Q: What is the target?

A: It is the ERV/ALR domain of R368, a probable FAD-linked sulfhydryl oxidase from Acanthamoeba polyphaga mimivirus.

Q: Here is the target sequence: GWTFSHAVALGYPINPTEEDKLRYYTFFNSYRYVLPCGKCRINYADHLNKYPLTDEVLSSRENLVKWTIDIHNVVNYYTGKKMLTYPEAIEAIEK

And here is the starting 83-residue minibinder: NLTEEEQNREVAVAAAEVRRALDEFERAVDARDSEDVIRARDQAVLALLSRFIRRFANNAKGKATFRALFRRLIRISQKLLAQ

Structure prediction before any mutation:
């Protein structure tokens, strides 16, 4: 779930190597193939289109964490939940 | 131990292998092939990129080549997602 995805992003190196970038890209990109329902896979692909997992996103831990928050907030929007600012989301993740 | 020149030649050979896999992935995306085919091509590129960077992590040309190949993978993936 989201807790695990945020925890994974917090483990991203501050100065990522090229291998680190590929490893983490592979992890987050794989979701579009492995989520348990077809609607879930389609929705995730749409969210990736809105918030692409780019070289810039993978350039730092800060950027990757922000990216996971952006993706989570899109889900919150479509499920009627409150969208969090970055400080609010970071505080919630760190708890 | 290979000289830097020998390593650079090996980088070029390995890069060609990755480029062929990238070509196949892009072709499948452009053709709007099945999800299973798309996944297989994506996974093949990822596996080759992983082997590539592990092999050439300490070679400057290898790292630069890896970045270019990886950026191409990301561009193909963005094309796929925009469909």
């Amino acid at each position: 779930g989201w807790t695990f995805s945020h925890a994974v992003a917090l483990g991203y190196p501050i100065n990522p190597t090229e291998e680190d970038k590929l490893r983490y890209y592979t992890f987050f990109n794989s979701y579009r193939y492995v989520l348990p329902c077809g609607k879930c896979r389609i929705n995730y692909a749409d969210h990736l289109n809105k918030y692409p997992l780019t070289d810039e996103v993978l350039s730092s831990r800060e950027n990757l964490v922000k990216w996971t928050i952006d993706i989570h907030n899109v889900v919150n929007y479509y499920t009627g939940k409150k969208m969090l600012t970055y400080p609010e989301a970071i505080e919630a993740i760190e708890k | 131990n290979l000289t830097e020149e020998e390593q650079n030649r090996e980088v070029a050979v390995a890069a060609a292998e990755v480029r062929r896999a990238l070509d196949e992935f892009e072709r499948a995306v452009d053709a709007r092939d099945s999800e299973d085919v798309i996944r297989a091509r994506d996974q093949a590129v990822l596996a080759l990129l992983s082997r590539f960077i592990r092999r050439f992590a300490n070679n400057a040309k290898g790292k630069a080549t890896f970045r270019a190949l990886f950026r191409r993978l990301i561009r193909i993936s963005q094309k796929l997602l925009a469909q």

Where do they meet?

A: Binder helices 2 and 3 cover a mostly helical site that includes target Glu18, Leu22, Tyr25, Arg32 and Tyr33. All structures and binding changes here are computed predictions, not measurements.

Q: Do the binder swaps Glu5 to Ala, Ala12 to Thr and Ile74 to Arg tend to improve or spoil binding?

A: They are predicted to improve it, so this mutant becomes the parent sequence, the base for further swaps. Ile74, on helix 3, rests against target Tyr25 and Thr54. Arginine keeps Tyr25, hydrogen-bonds to the target's Leu53 backbone and forms a salt bridge with its Asp55. That plausibly explains the gain, since the other swaps lie off the interface on helix 1, but it is not tested alone.

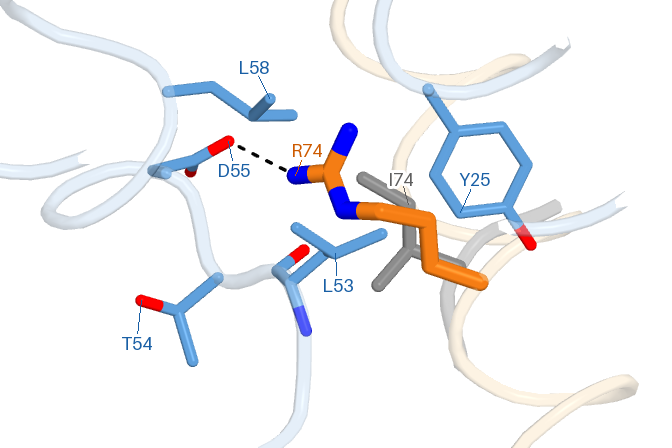
Ile74 to Arg, with the old side chain gray, the new one orange, and target Tyr25, Leu53, Thr54, Asp55 and Leu58 blue. Each close-up shows one of several predicted models, with close polar atoms joined by dashes; the text counts only contacts that most of the models share.

Q: Could Leu80 to His cost the binder some grip?

A: No, the predicted grip tightens slightly, and the swap is kept. Leucine, near the end of helix 3, only grazes target Arg32 and Tyr33. Histidine hydrogen-bonds to Arg32, as binder Ser77 now does, suggesting that this charged neighbour prefers polar partners.

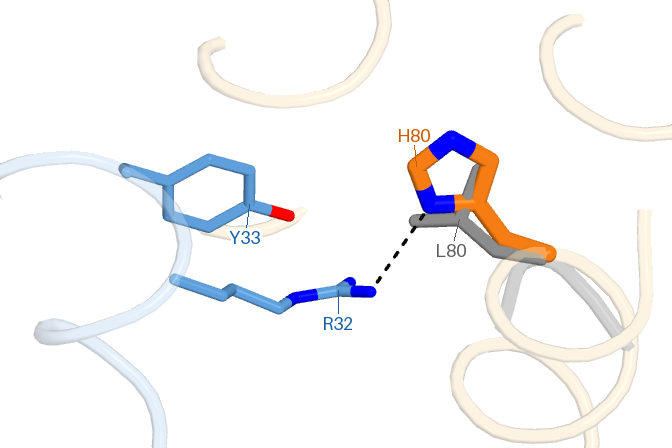
Leu80 to His beside target Arg32 and Tyr33.

Q: Were the binder to carry Phe52 to Leu, how would it fare?

A: Likely on par with the parent sequence, which stays. Neither side chain at this helix 2 position steadily touches the target.

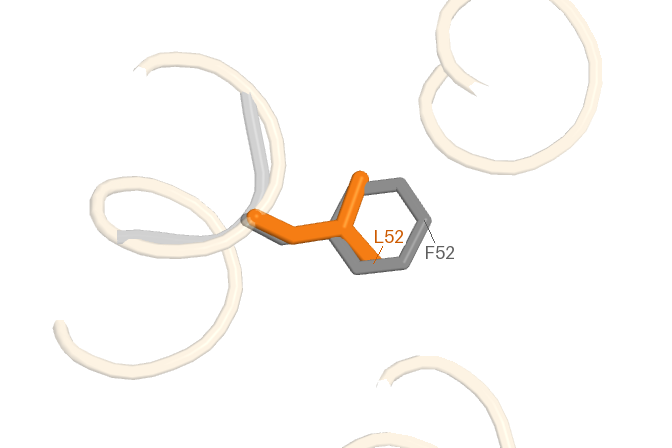
Phe52 to Leu, with no target residue close enough to draw.

Q: What is the expected outcome of Leu49 to Ile, Arg74 to Ala and Leu81 to Ala?

A: Binding is likely to be greatly impaired, and the mutant is dropped. In the parent sequence, Leu49 meets target Leu22, Arg74 pairs with target Asp55, and Leu81 nestles among target Arg32, Ala45, Leu48 and Asn49. Short alanines presumably forfeit much of this, but the mutant cannot be placed reliably, so its contacts are unknown.

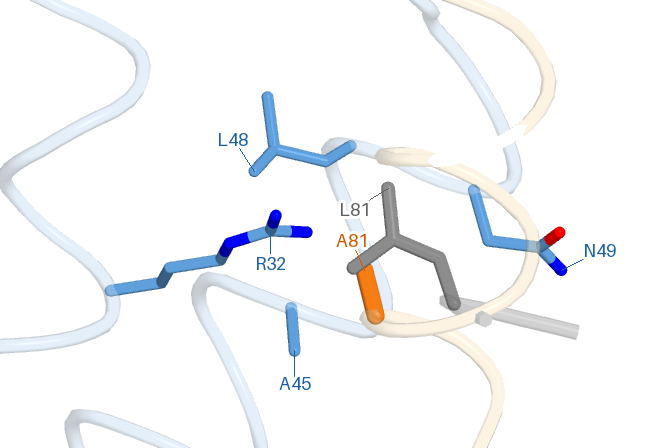
Leu81 to Ala beside target Arg32, Ala45, Leu48 and Asn49.

Q: Do binder Leu22 to Ser, Arg39 to Met and Gln43 to Met help or harm binding?

A: They seem to do neither in the prediction, and are not kept. On helix 2, Met39 takes over arginine's packing against target Tyr33, while Met43 newly reaches target Ser30 and Tyr33. Binder position 22 stays off the interface. Extra contact need not bring a gain.

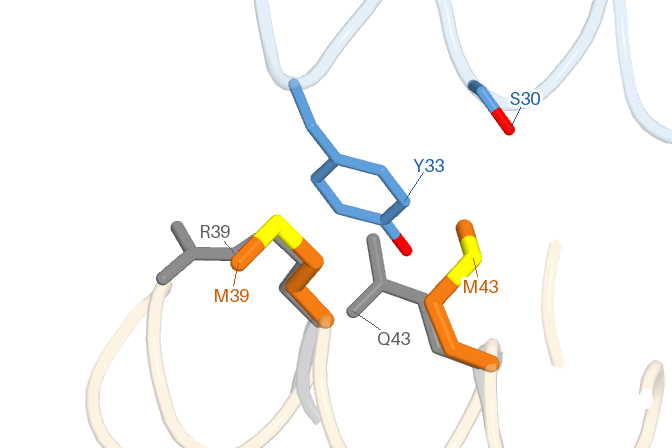
Arg39 to Met and Gln43 to Met beside target Ser30 and Tyr33.

Q: Could Val18 to Ile, Arg39 to Met and Leu73 to Ala loosen the grip?

A: No, the modelled grip stays as before, and so does the parent sequence. Binder position 18 makes no steady contact, position 39 still meets target Tyr33, and alanine gives up only a brush with target Tyr25.

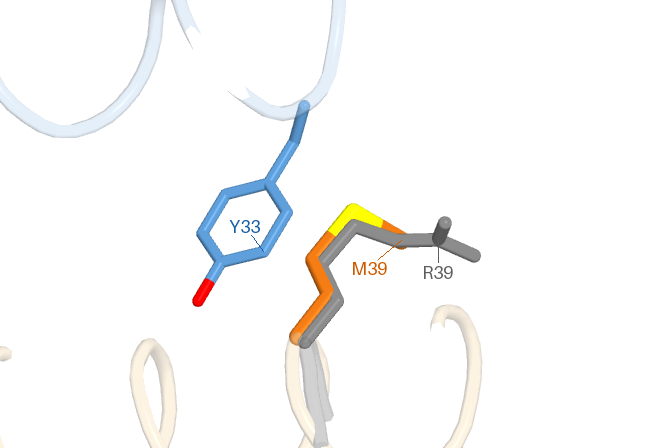
Arg39 to Met beside target Tyr33.

Q: How would a mutant with Phe66 to Tyr, Phe70 to Met and Arg74 to Lys fare?

A: Likely worse than the parent sequence, so it is set aside. Along helix 3, position 66 loses target Leu22, position 70 loses target Lys21 and Leu58, and lysine, though still positive, misses the salt bridge to target Asp55. Binder Arg67 also parts from target Glu18. Thinner packing and lost charge pairs may both contribute.

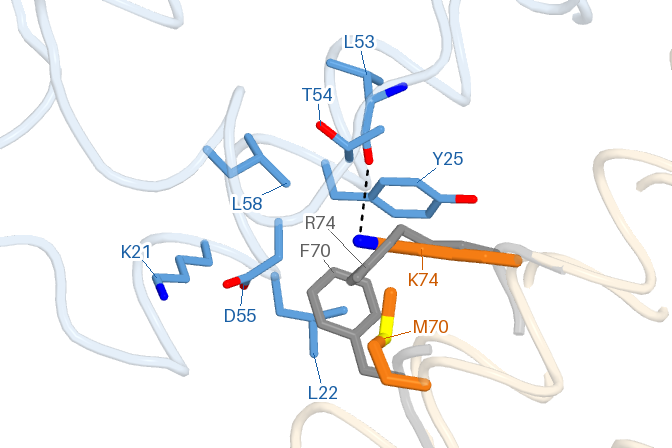
Arg74 to Lys and Phe70 to Met, with target residues including Lys21, Leu22, Tyr25, Asp55 and Leu58.

Q: What is expected of Arg39 to Met alone?

A: Binding is likely comparable, and the parent sequence stands. Both side chains lie against target Tyr33, so that contact apparently needs no positive charge.

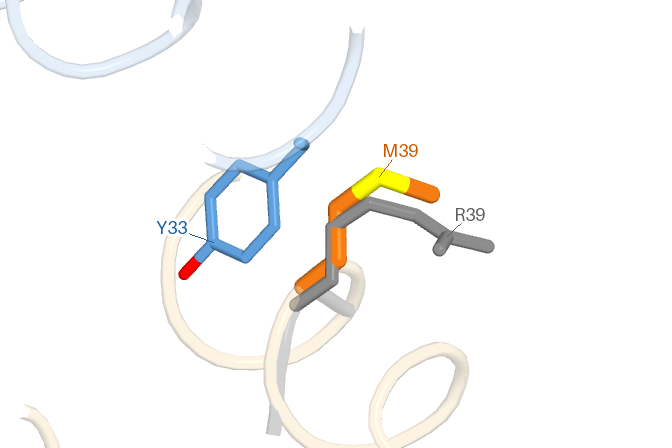
Arg39 to Met next to target Tyr33.

Q: Do Phe25 to Trp, Arg39 to Val and Arg74 to Tyr improve or spoil binding?

A: They are predicted to spoil it badly, and are discarded. Binder position 25 remains off the interface, and Val39 still touches target Tyr33. Tyr74 packs broadly but lacks arginine's bonds to target Leu53 and Asp55, while binder Asp42 loses its bonds to target Asn29 and Arg32. Packing seemingly cannot replace those polar links, though no single swap can be blamed.

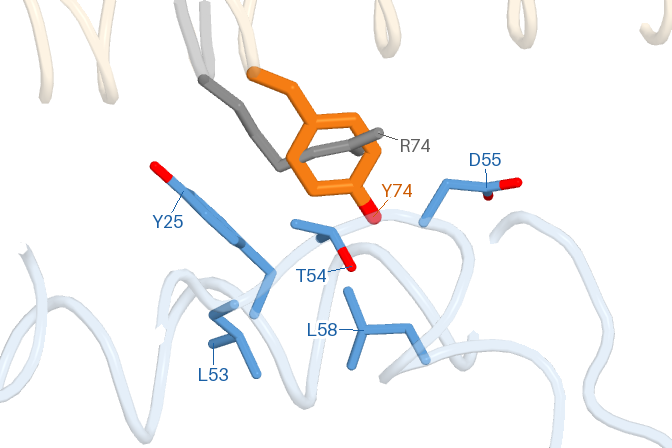
Arg74 to Tyr among target Tyr25, Leu53, Thr54, Asp55 and Leu58.

Q: Could Gln43 to Met, Lys63 to Arg and Leu73 to Ala weaken the hold?

A: No, the predicted hold is about the same, and none is carried forward. Met43 adds contact with target Tyr33, binder position 63 has no steady partner either way, and Leu73 has little contact to lose.

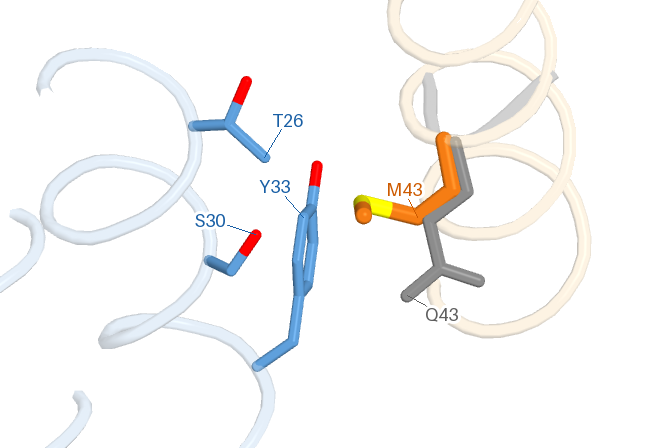
Gln43 to Met near target Thr26, Ser30 and Tyr33.

Q: Were the binder to carry Leu81 to Glu, how would it compare?

A: Likely worse, so leucine stays. Glutamate still lies against target Ala45, Leu48 and Asn49 and gains a salt bridge to target Arg32, but binder Asp42 loses its own bridge to that arginine. The two acids may compete, and burying a charge where leucine fits may be costly.

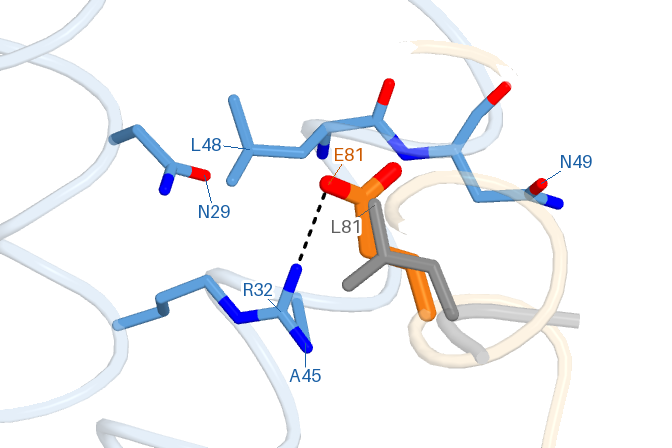
Leu81 to Glu among target Asn29, Arg32, Ala45, Leu48 and Asn49.

Q: Give the expected outcome of Glu35 to Leu, Arg39 to Met and Gln43 to Met.

A: Binding is likely slightly improved, making this the new parent sequence. Of the three old side chains, only Arg39 steadily touches the target. Now all three, plus binder Ile38, form a nonpolar cluster around target Tyr33. The same methionines bring no gain in an earlier mutant, which hints that Leu35 matters, perhaps together with them.

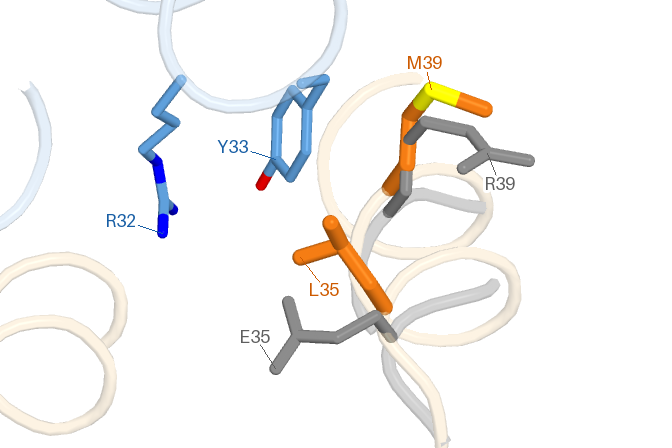
Arg39 to Met and Glu35 to Leu beside target Arg32 and Tyr33.

Q: Do Met39 to Trp, Gln78 to Leu and His80 to Tyr tend to help or spoil binding?

A: They tend to spoil it in the prediction, and are not kept. Leu78 touches target Pro52 but gives up glutamine's hydrogen bonds to target Asn49, and Tyr80 loses histidine's bond to target Arg32. Trp39 reaches target Tyr33 and Val34, yet binder Ile38 and Met43 leave Tyr33, possibly crowded out.

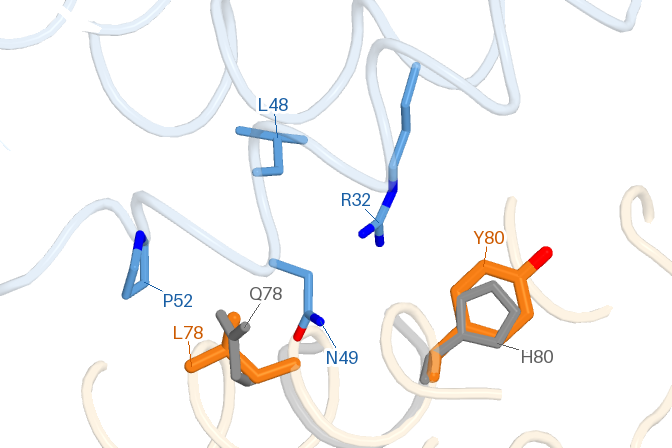
Gln78 to Leu and His80 to Tyr near target Arg32, Leu48, Asn49 and Pro52.

Q: Could Glu10 to Leu, Ala31 to Gly and Ala40 to Arg cost any grip?

A: No, the computed grip holds steady, and the parent sequence is unchanged. None of these positions has a lasting target contact before or after.

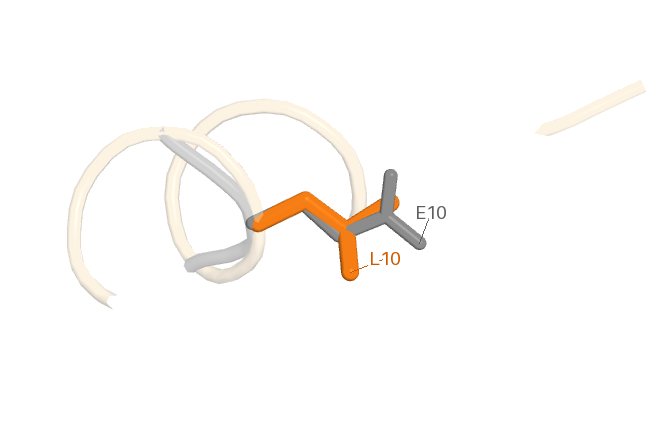
Glu10 to Leu, with no target residue near enough to show.

Q: How would the binder fare with Asp42 to Met, Gln78 to Phe and His80 to Gln?

A: Likely far worse, so the parent sequence stays. Asp42, on helix 2, hydrogen-bonds to target Asn29 and Tyr33 and pairs with target Arg32, whereas methionine merely leans on Tyr33. Binder Leu35, Ile38 and Met43 lose that ring too. Phe78 trades hydrogen bonds to target Asn49 for packing, while Gln80 still bonds to target Arg32. The swaps at 42 and 78 are therefore the likelier causes, though neither is isolated.

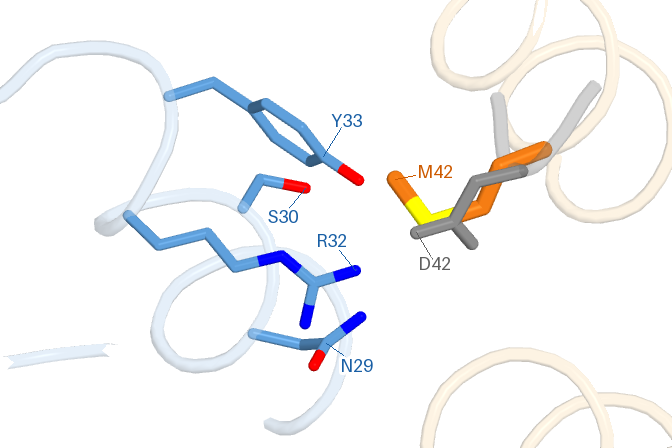
Asp42 to Met beside target Asn29, Ser30, Arg32 and Tyr33.

Q: Which design is best overall?

A: The one carrying Glu5 to Ala, Ala12 to Thr, Glu35 to Leu, Arg39 to Met, Gln43 to Met, Ile74 to Arg and Leu80 to His. It is predicted to bind far better than the start.

Its sequence is: NLTEAEQNREVTVAAAEVRRALDEFERAVDARDSLDVIMARDMAVLALLSRFIRRFANNAKGKATFRALFRRLRRISQKHLAQ

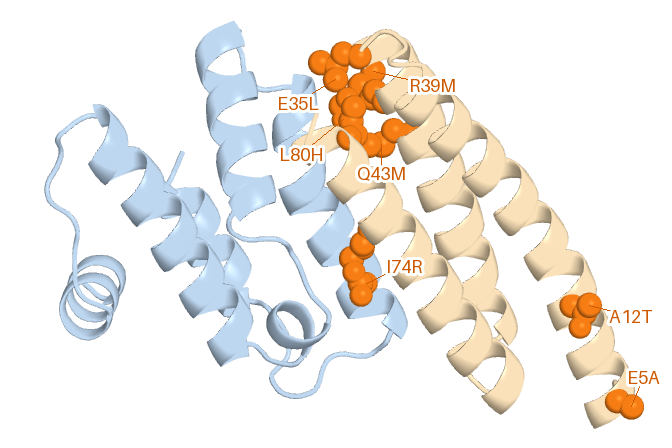
The final complex, with the target pale blue, the binder pale orange and the changed side chains as orange spheres.

Q: What does this target want from a binder?

A: The predictions favor nonpolar packing secured by specific polar links. Binder Leu46, Leu49, Phe66 and Phe70 cover the patch around target Leu22 and Tyr25, and Leu81 sits against target Leu48. Leucine at 35 with methionines at 39 and 43 adds a little around target Tyr33.

For polar links, they favor arginine at 74 for target Asp55 and the Leu53 backbone, aspartate at 42 for target Asn29, Arg32 and Tyr33, and hydrogen-bonding side chains at 78 and 80 for target Asn49 and Arg32 respectively.

They argue against glutamate at 81 and, on the evidence of combined swaps, against replacing Arg74, Asp42, Gln78 or the two interface phenylalanines. Swaps confined to positions off the interface make little predicted difference.